# Editing a minibinder against cellulose synthase operon protein C

The target is cellulose synthase operon protein C from Enterobacteriaceae, possibly just one domain of it. The site is mostly helical, with nonpolar side chains among charged ones.

Target sequence: MLNLARKKPADAEQVYAYGLYMSGNGQDQAALTHLAALPASQWTDNIRELDTRLRSDQVIAQANRLRDGGQETQAIALLKQAARIRAHSLDAG

Starting minibinder, 79 residues: SSSAFSRRAERMFKRFAKSLGPDEARQFLRFFRQFRKLARRAARRYADDPDEERRAERQIERGFRAALLAFLAARRARQ

This is the structural model for those sequences.
């Protein structure tokens, strides 16, 4: 038996706060993985908003790689997709 | 040139930004920056082909308008 206090059960507020911390450190994929560890039935609006924001940011990063590779039409399509993802997360309500 | 795109895009954003909340406007500016980078790269790529450059800028502007309209439509649906 460990001498330390038992690991605190995951809760939505702590998952959200740590996800924000990871995102602030540029660890977007790790943040997405961390959010996904919380069962969907326990997701809050803040977690849904963060998840959607991070997913949109990943599509933007892909668009940036296409832009830098000279594939402007594909980059435009991805930026439109990222904007729709971000805009639709604002419809929760 | 990318300067011309930037002026047209800024006017379009200012025209419609009043319909966005301050957080939405800040978030949309990230997309504005990305479209501006596209225009700048197209201007470099097609420097010797003005017709292709203008065609690319029109496509970029249409994409920018679509992204802005998506934000505006989502805002309207919440009200």

Every structure and outcome here is a computed prediction, with no experimental check behind it.

The binder's second helix lays F31, F35 and L38 across a target patch that includes I60, I76, L79 and A83, while its arginines reach target D57, D68 and E72. Its third helix runs along the target from I76 to D91. Each design is built on the current lead, the best so far, beginning with this sequence. All edits are in the binder.

## 1. K37M, Y46A, A66V

If I had to sum up the prediction for K37M, Y46A and A66V, it'd be "much worse". In the lead, K37 lies against target R67, Y46 grazes target E72 and A66 meets target K80. Branched valine may fit poorly there, but the variant has no reliable docked structure to check.

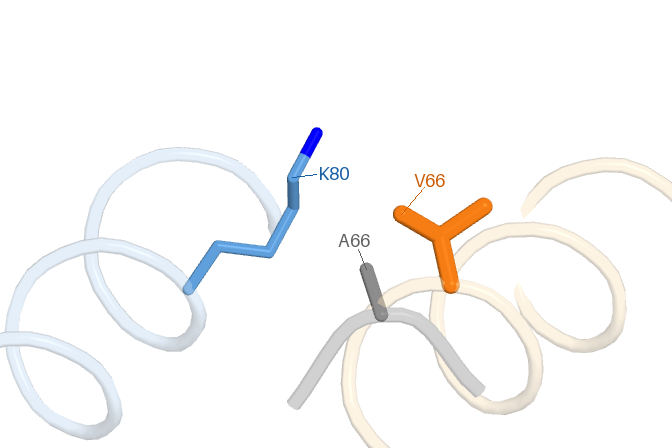
A66V overlaid on the lead's pose near target K80, with the old side chain gray, the new one orange and the target blue. The close-ups each come from a single predicted structure, whose polar contacts are dashed; the text goes by what most predictions agree on, which may be fewer bonds.

## 2. Q27Y, Y46N, R78N

For the Q27Y, Y46N and R78N variant, the interface is predicted to bind far worse. Q27 normally hydrogen-bonds to target R86, and R78 rests on target D91. A bulky ring and a shorter side chain could disturb those contacts, though the new placement is uncertain and Y46N may contribute.

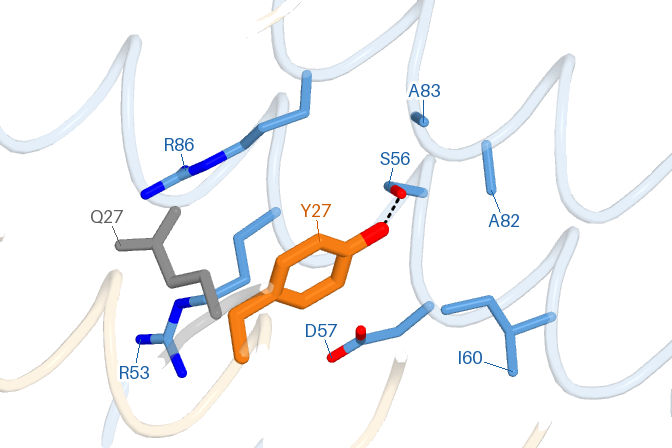
Q27Y with target residues including D57, I60 and R86.

## 3. A67L, F71L

The predicted affinity of the A67L and F71L variant comes out far behind the current lead. F71 covers target A83, R86 and A87, while A67 only brushes target A83. No dependable complex emerges, but I suspect leucine either cannot replace the ring or crowds position 67.

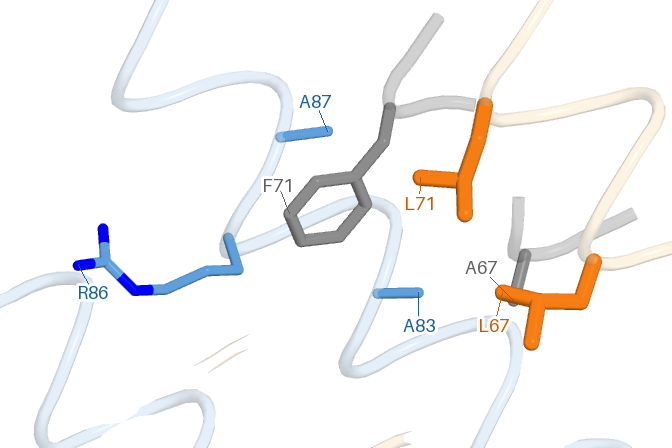
F71L and A67L on the lead's pose, beside target A83, R86 and A87.

## 4. F35M, F71Y

Grafting F35M and F71Y onto the current lead greatly loosens its modelled grip, leaving the binding mode unclear. The original rings sit on target L79 and around target A83, respectively. Both edits look conservative, yet methionine adds flexibility and tyrosine adds a hydroxyl that may be costly to bury.

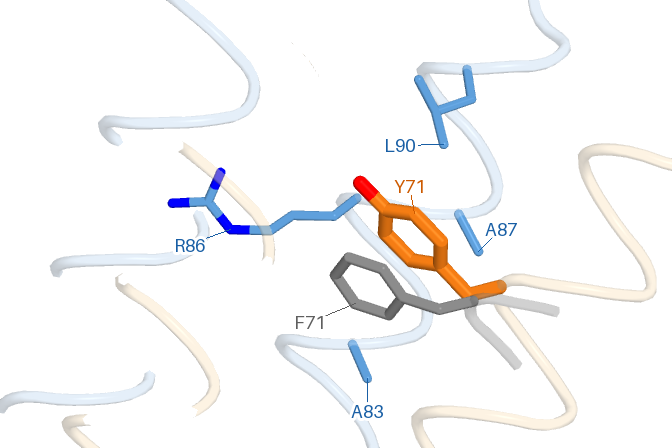
F71Y with target A83, R86, A87 and L90.

## 5. R45N, R78W

Carrying R45N and R78W, the binder is expected to attach far less firmly. The lead's R45 hydrogen-bonds to the backbone of target G70 and forms a salt bridge with target E72. The new contacts are unresolved, but both edits remove positive charge near target acids, E72 and D91.

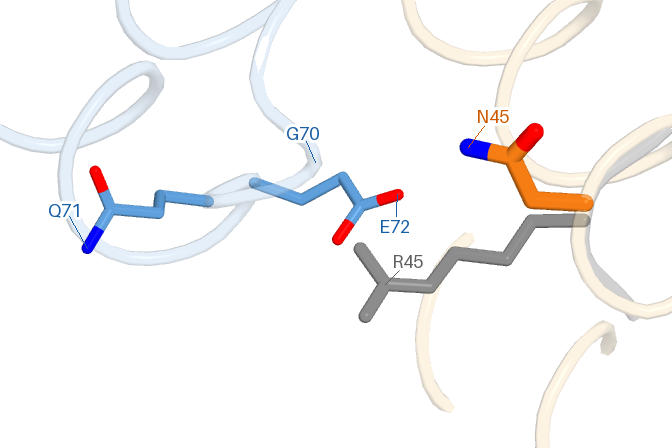
R45N on the lead's pose, near target G70, Q71 and E72.

## 6. F35N, L38A

My summary of the forecast for F35N with L38A is "far weaker". F35 contacts target L79, and L38 nestles against target R67, E72 and I76. A polar amide and a lone methyl probably strip away hydrophobic packing, although no trustworthy complex is available to show it.

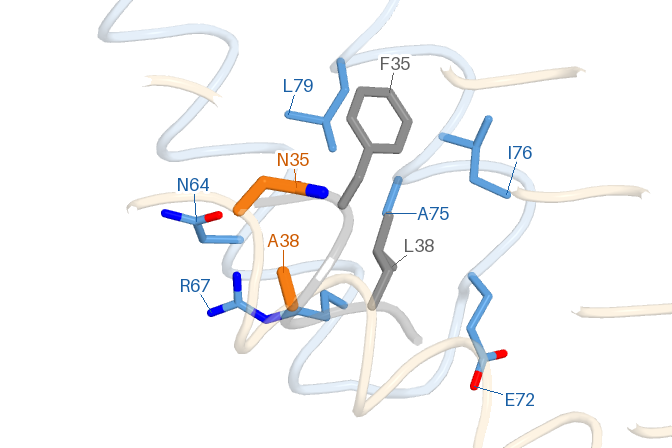
L38A and F35N on the lead's pose, near target R67, E72, I76 and L79.

## 7. I60D, F71L, R78E

With I60D, F71L and R78E, the interface is computed to bind much worse and has no settled geometry. Binder I60 touches target I76 in the lead, so aspartate would put charge against hydrocarbon. Glutamate at 78 could repel target D91, and the F71 ring goes too.

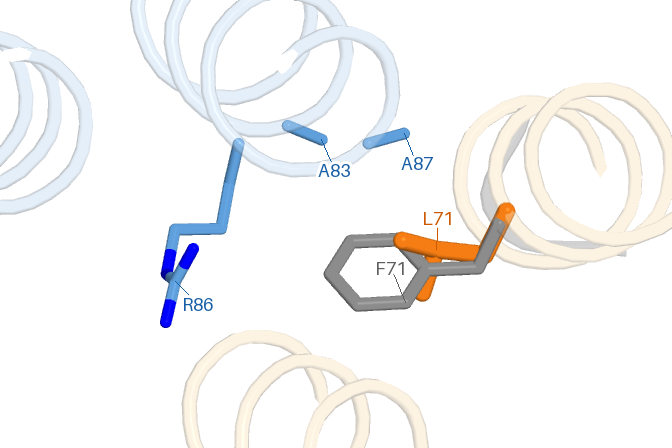
F71L on the lead's pose, beside target A83, R86 and A87.

## 8. R30K, F31Y, L38W

Set against the current lead, R30K, F31Y and L38W fall far behind in predicted affinity. R30 pairs with target D57, and F31 fits among target I60, A82, A83 and R86. An extra hydroxyl at 31 or a large indole at 38 may not fit; the docking is too uncertain to tell.

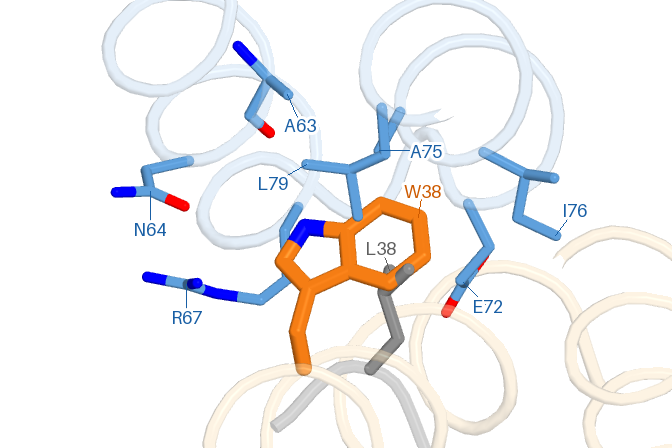
L38W on the lead's pose, near target N64, R67, I76 and L79.

## 9. L38F, R45F, R78L

Adding L38F, R45F and R78L sharply weakens the lead's predicted hold. Phenylalanine cannot reproduce the side-chain bonds from R45 to target G70 and E72, and leucine offers target D91 no charge. With no clear bound arrangement, I can only infer that extra hydrophobicity is no substitute for matching chemistry.

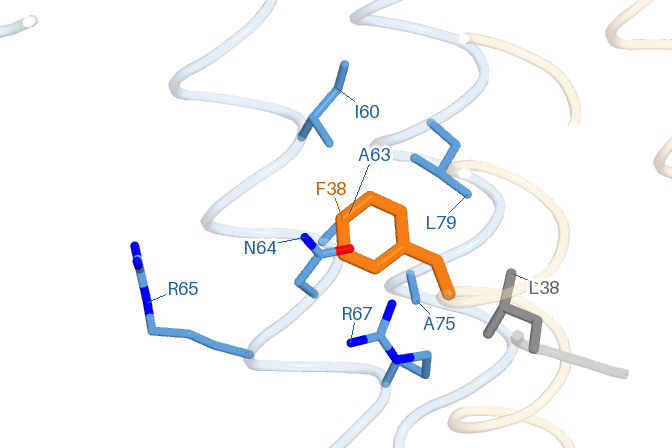
L38F on the lead's pose, near target N64, R67 and L79.

## 10. F31L, F35Y, A67F

With F31L, F35Y and A67F, the binder is predicted to attach much less firmly. These positions face the target's nonpolar patch around I60, L79 and A83. Shrinking one side chain, making another more polar and enlarging the third plausibly spoils the fit, though the variant cannot be placed reliably.

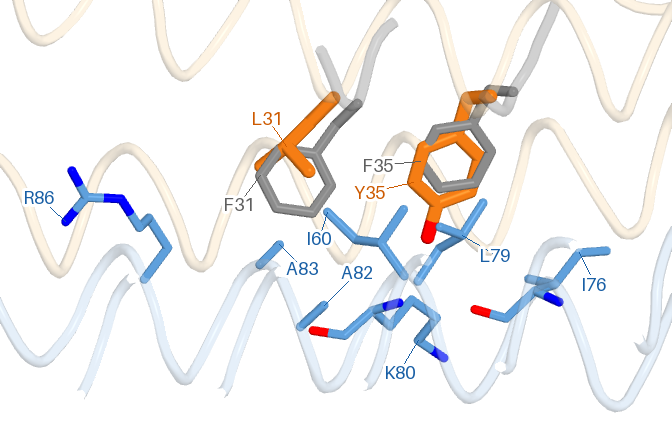
F31L and F35Y on the lead's pose, near target I60, L79 and A83.

## 11. K37Q, A67L, A74M

In short, K37Q, A67L and A74M are predicted to be far worse. K37Q removes a positive charge beside target R67, while the other edits enlarge alanines facing target A83 and A87. Crowding between the helices is my guess, since there is no credible new interface to inspect.

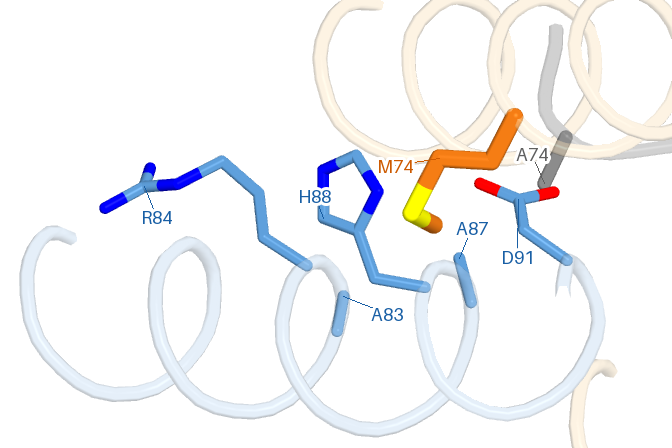
A74M on the lead's pose, near target A83, A87 and D91.

## 12. R45H, I60Q, R78Y

For the R45H, I60Q and R78Y variant, modelled binding is much poorer, with no well-defined orientation. Histidine is shorter than arginine and mostly neutral, so it probably loses the bridge to target E72. Glutamine brings polarity to target I76, and tyrosine removes the charge near target D91.

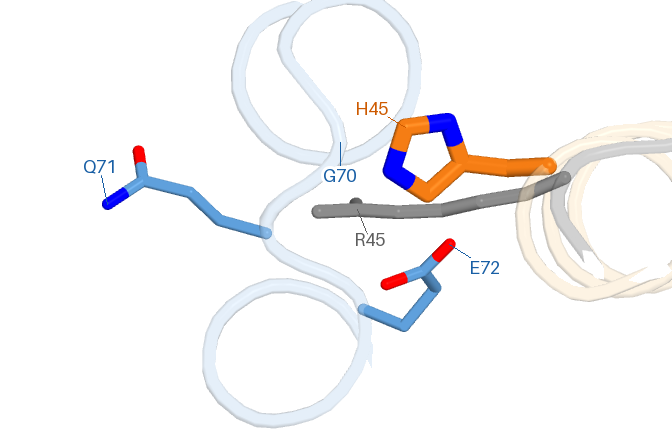
R45H on the lead's pose, near target G70, Q71 and E72.

## 13. Q27N, K37A

The predicted affinity of the Q27N and K37A variant comes out ahead of the current lead. N27 keeps the hydrogen bond to target R86 and now also lies snugly against it. Where K37 presses a positive charge against target R67, A37 makes only glancing contact, which probably relieves repulsion. Either edit could be responsible, and both carry forward in the new lead.

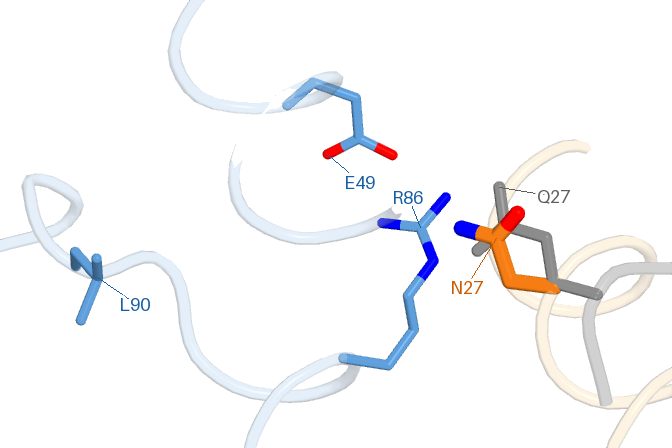
Q27N with target E49, R86 and L90.

## 14. F35Y, R45G

Grafting F35Y and R45G onto this lead loosens its predicted grip severely and leaves its position in doubt. Glycine removes the side chain that bonds to the backbone of target G70, and may destabilize the helix. Tyrosine would bring a hydroxyl toward nonpolar target L79.

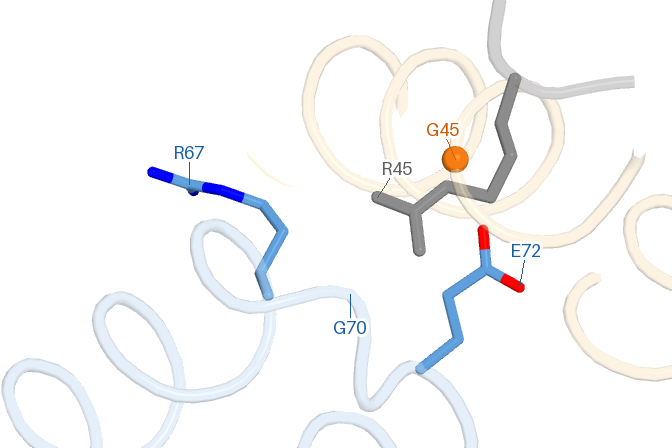
R45G on the lead's pose, near target R67, G70 and E72.

## 15. R30H, R41I

Carrying R30H and R41I, the binder is expected to attach about as firmly as the current lead. H30 loses the salt bridge to target D57. I41 still leans on target R67 but gives up the hydrogen bonds to the backbone of target R67 and D68.

Elsewhere, binder R45 switches its hydrogen bond from target G70 to the backbone of target R67, binder Y46 settles against target E72, and binder Q59 leaves target I76. The new contacts may offset the losses, or these two arginines may contribute little. Neither edit is kept.

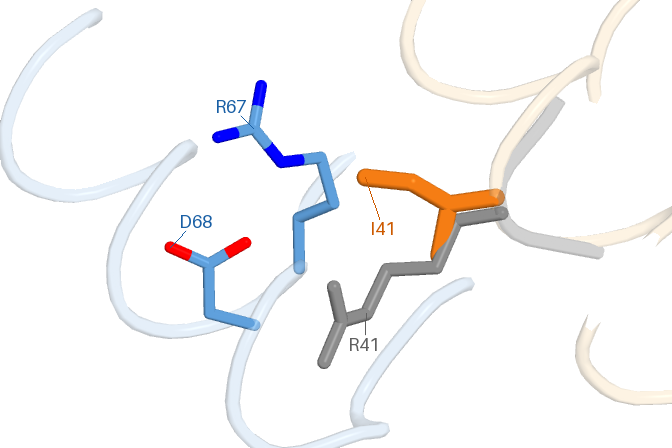
R41I with target R67 and D68.

## 16. L38K, A42K, A66D

I'd sum up the computed result for L38K, A42K and A66D as "much worse". In the current lead, L38 touches target R67 and L79, so lysine would face a like charge and a nonpolar surface. K42 and D66 could in principle pair with target E72 and K80, but may lack room. No convincing complex is available to settle it.

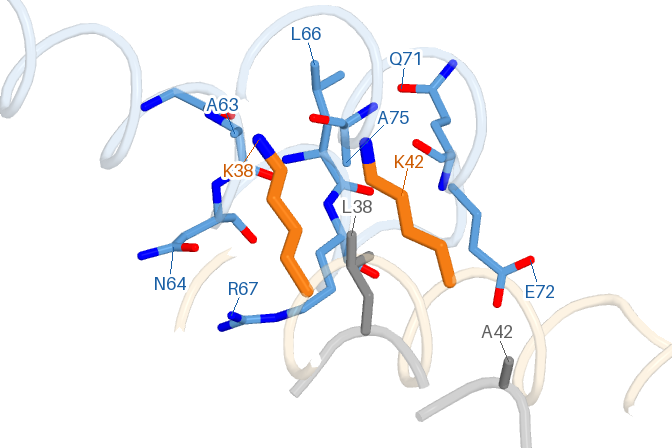
L38K and A42K on the lead's pose, near target N64, R67 and E72.

## 17. Q34E, R45K, Q59E

For the Q34E, R45K and Q59E variant, the interface is predicted to bind better. K45 keeps the hydrogen bond to target G70 and forms a salt bridge with target E72, which R45 makes in the starting design but lacks in the current lead.

Both glutamates retain the glutamines' contacts: E34 with target I60, L79 and N64, and E59 with target T73 and I76. Their charge may also help balance this arginine-rich binder. Binder R30 gains contact with target I60, and binder A70 with target R84. No single edit can take the credit, and all three are kept.

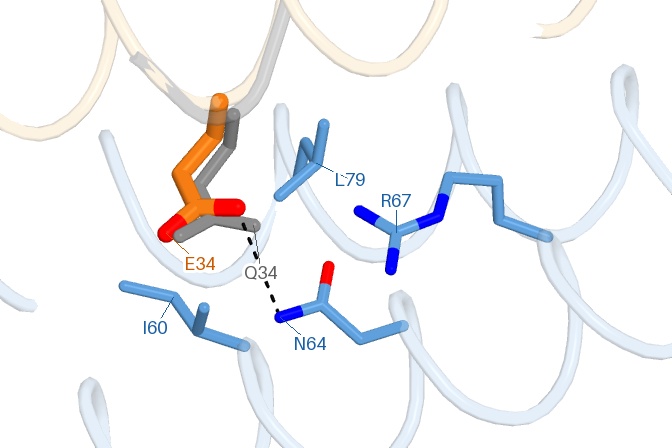
Q34E with target I60, N64, R67 and L79.

## What this target wants

The best design overall is design 17, which carries Q27N, Q34E, K37A, R45K and Q59E and is predicted to bind better than the start.

Final sequence: SSSAFSRRAERMFKRFAKSLGPDEARNFLRFFREFRALARRAARKYADDPDEERRAEREIERGFRAALLAFLAARRARQ

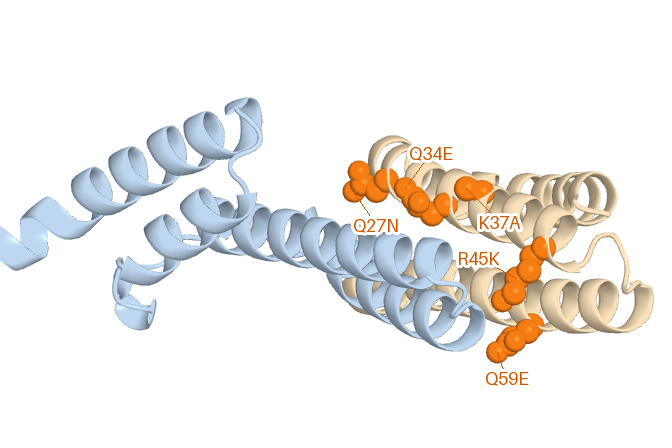
The final complex, with the target pale blue, the binder pale orange and side chains that differ from the start as orange spheres.

The predictions favor keeping the binder's hydrophobic center: F31, F35 and F71 over target I60, L79, A83 and A87, with L38 and I60 against target I76. They also favor alanine at binder 66, 67 and 74, where the helices approach closely. Every design that alters one of these positions fares far worse, though always with several edits at once, so no individual residue is proven essential.

Around that center, the favored side chains are polar and matched to a partner: binder N27 to target R86, E34 to target N64, E59 to target T73, and the long, positive K45 and R78 to target E72 and D91. A small neutral residue appears to suit position 37, beside target R67. Binder R30 and R41 bridge to target D57 and D68, yet can be replaced together with little predicted change.

The predictions argue against putting charge or polar groups into the hydrophobic center, enlarging the close-set alanines, or giving up the positive side chains at 45 and 78.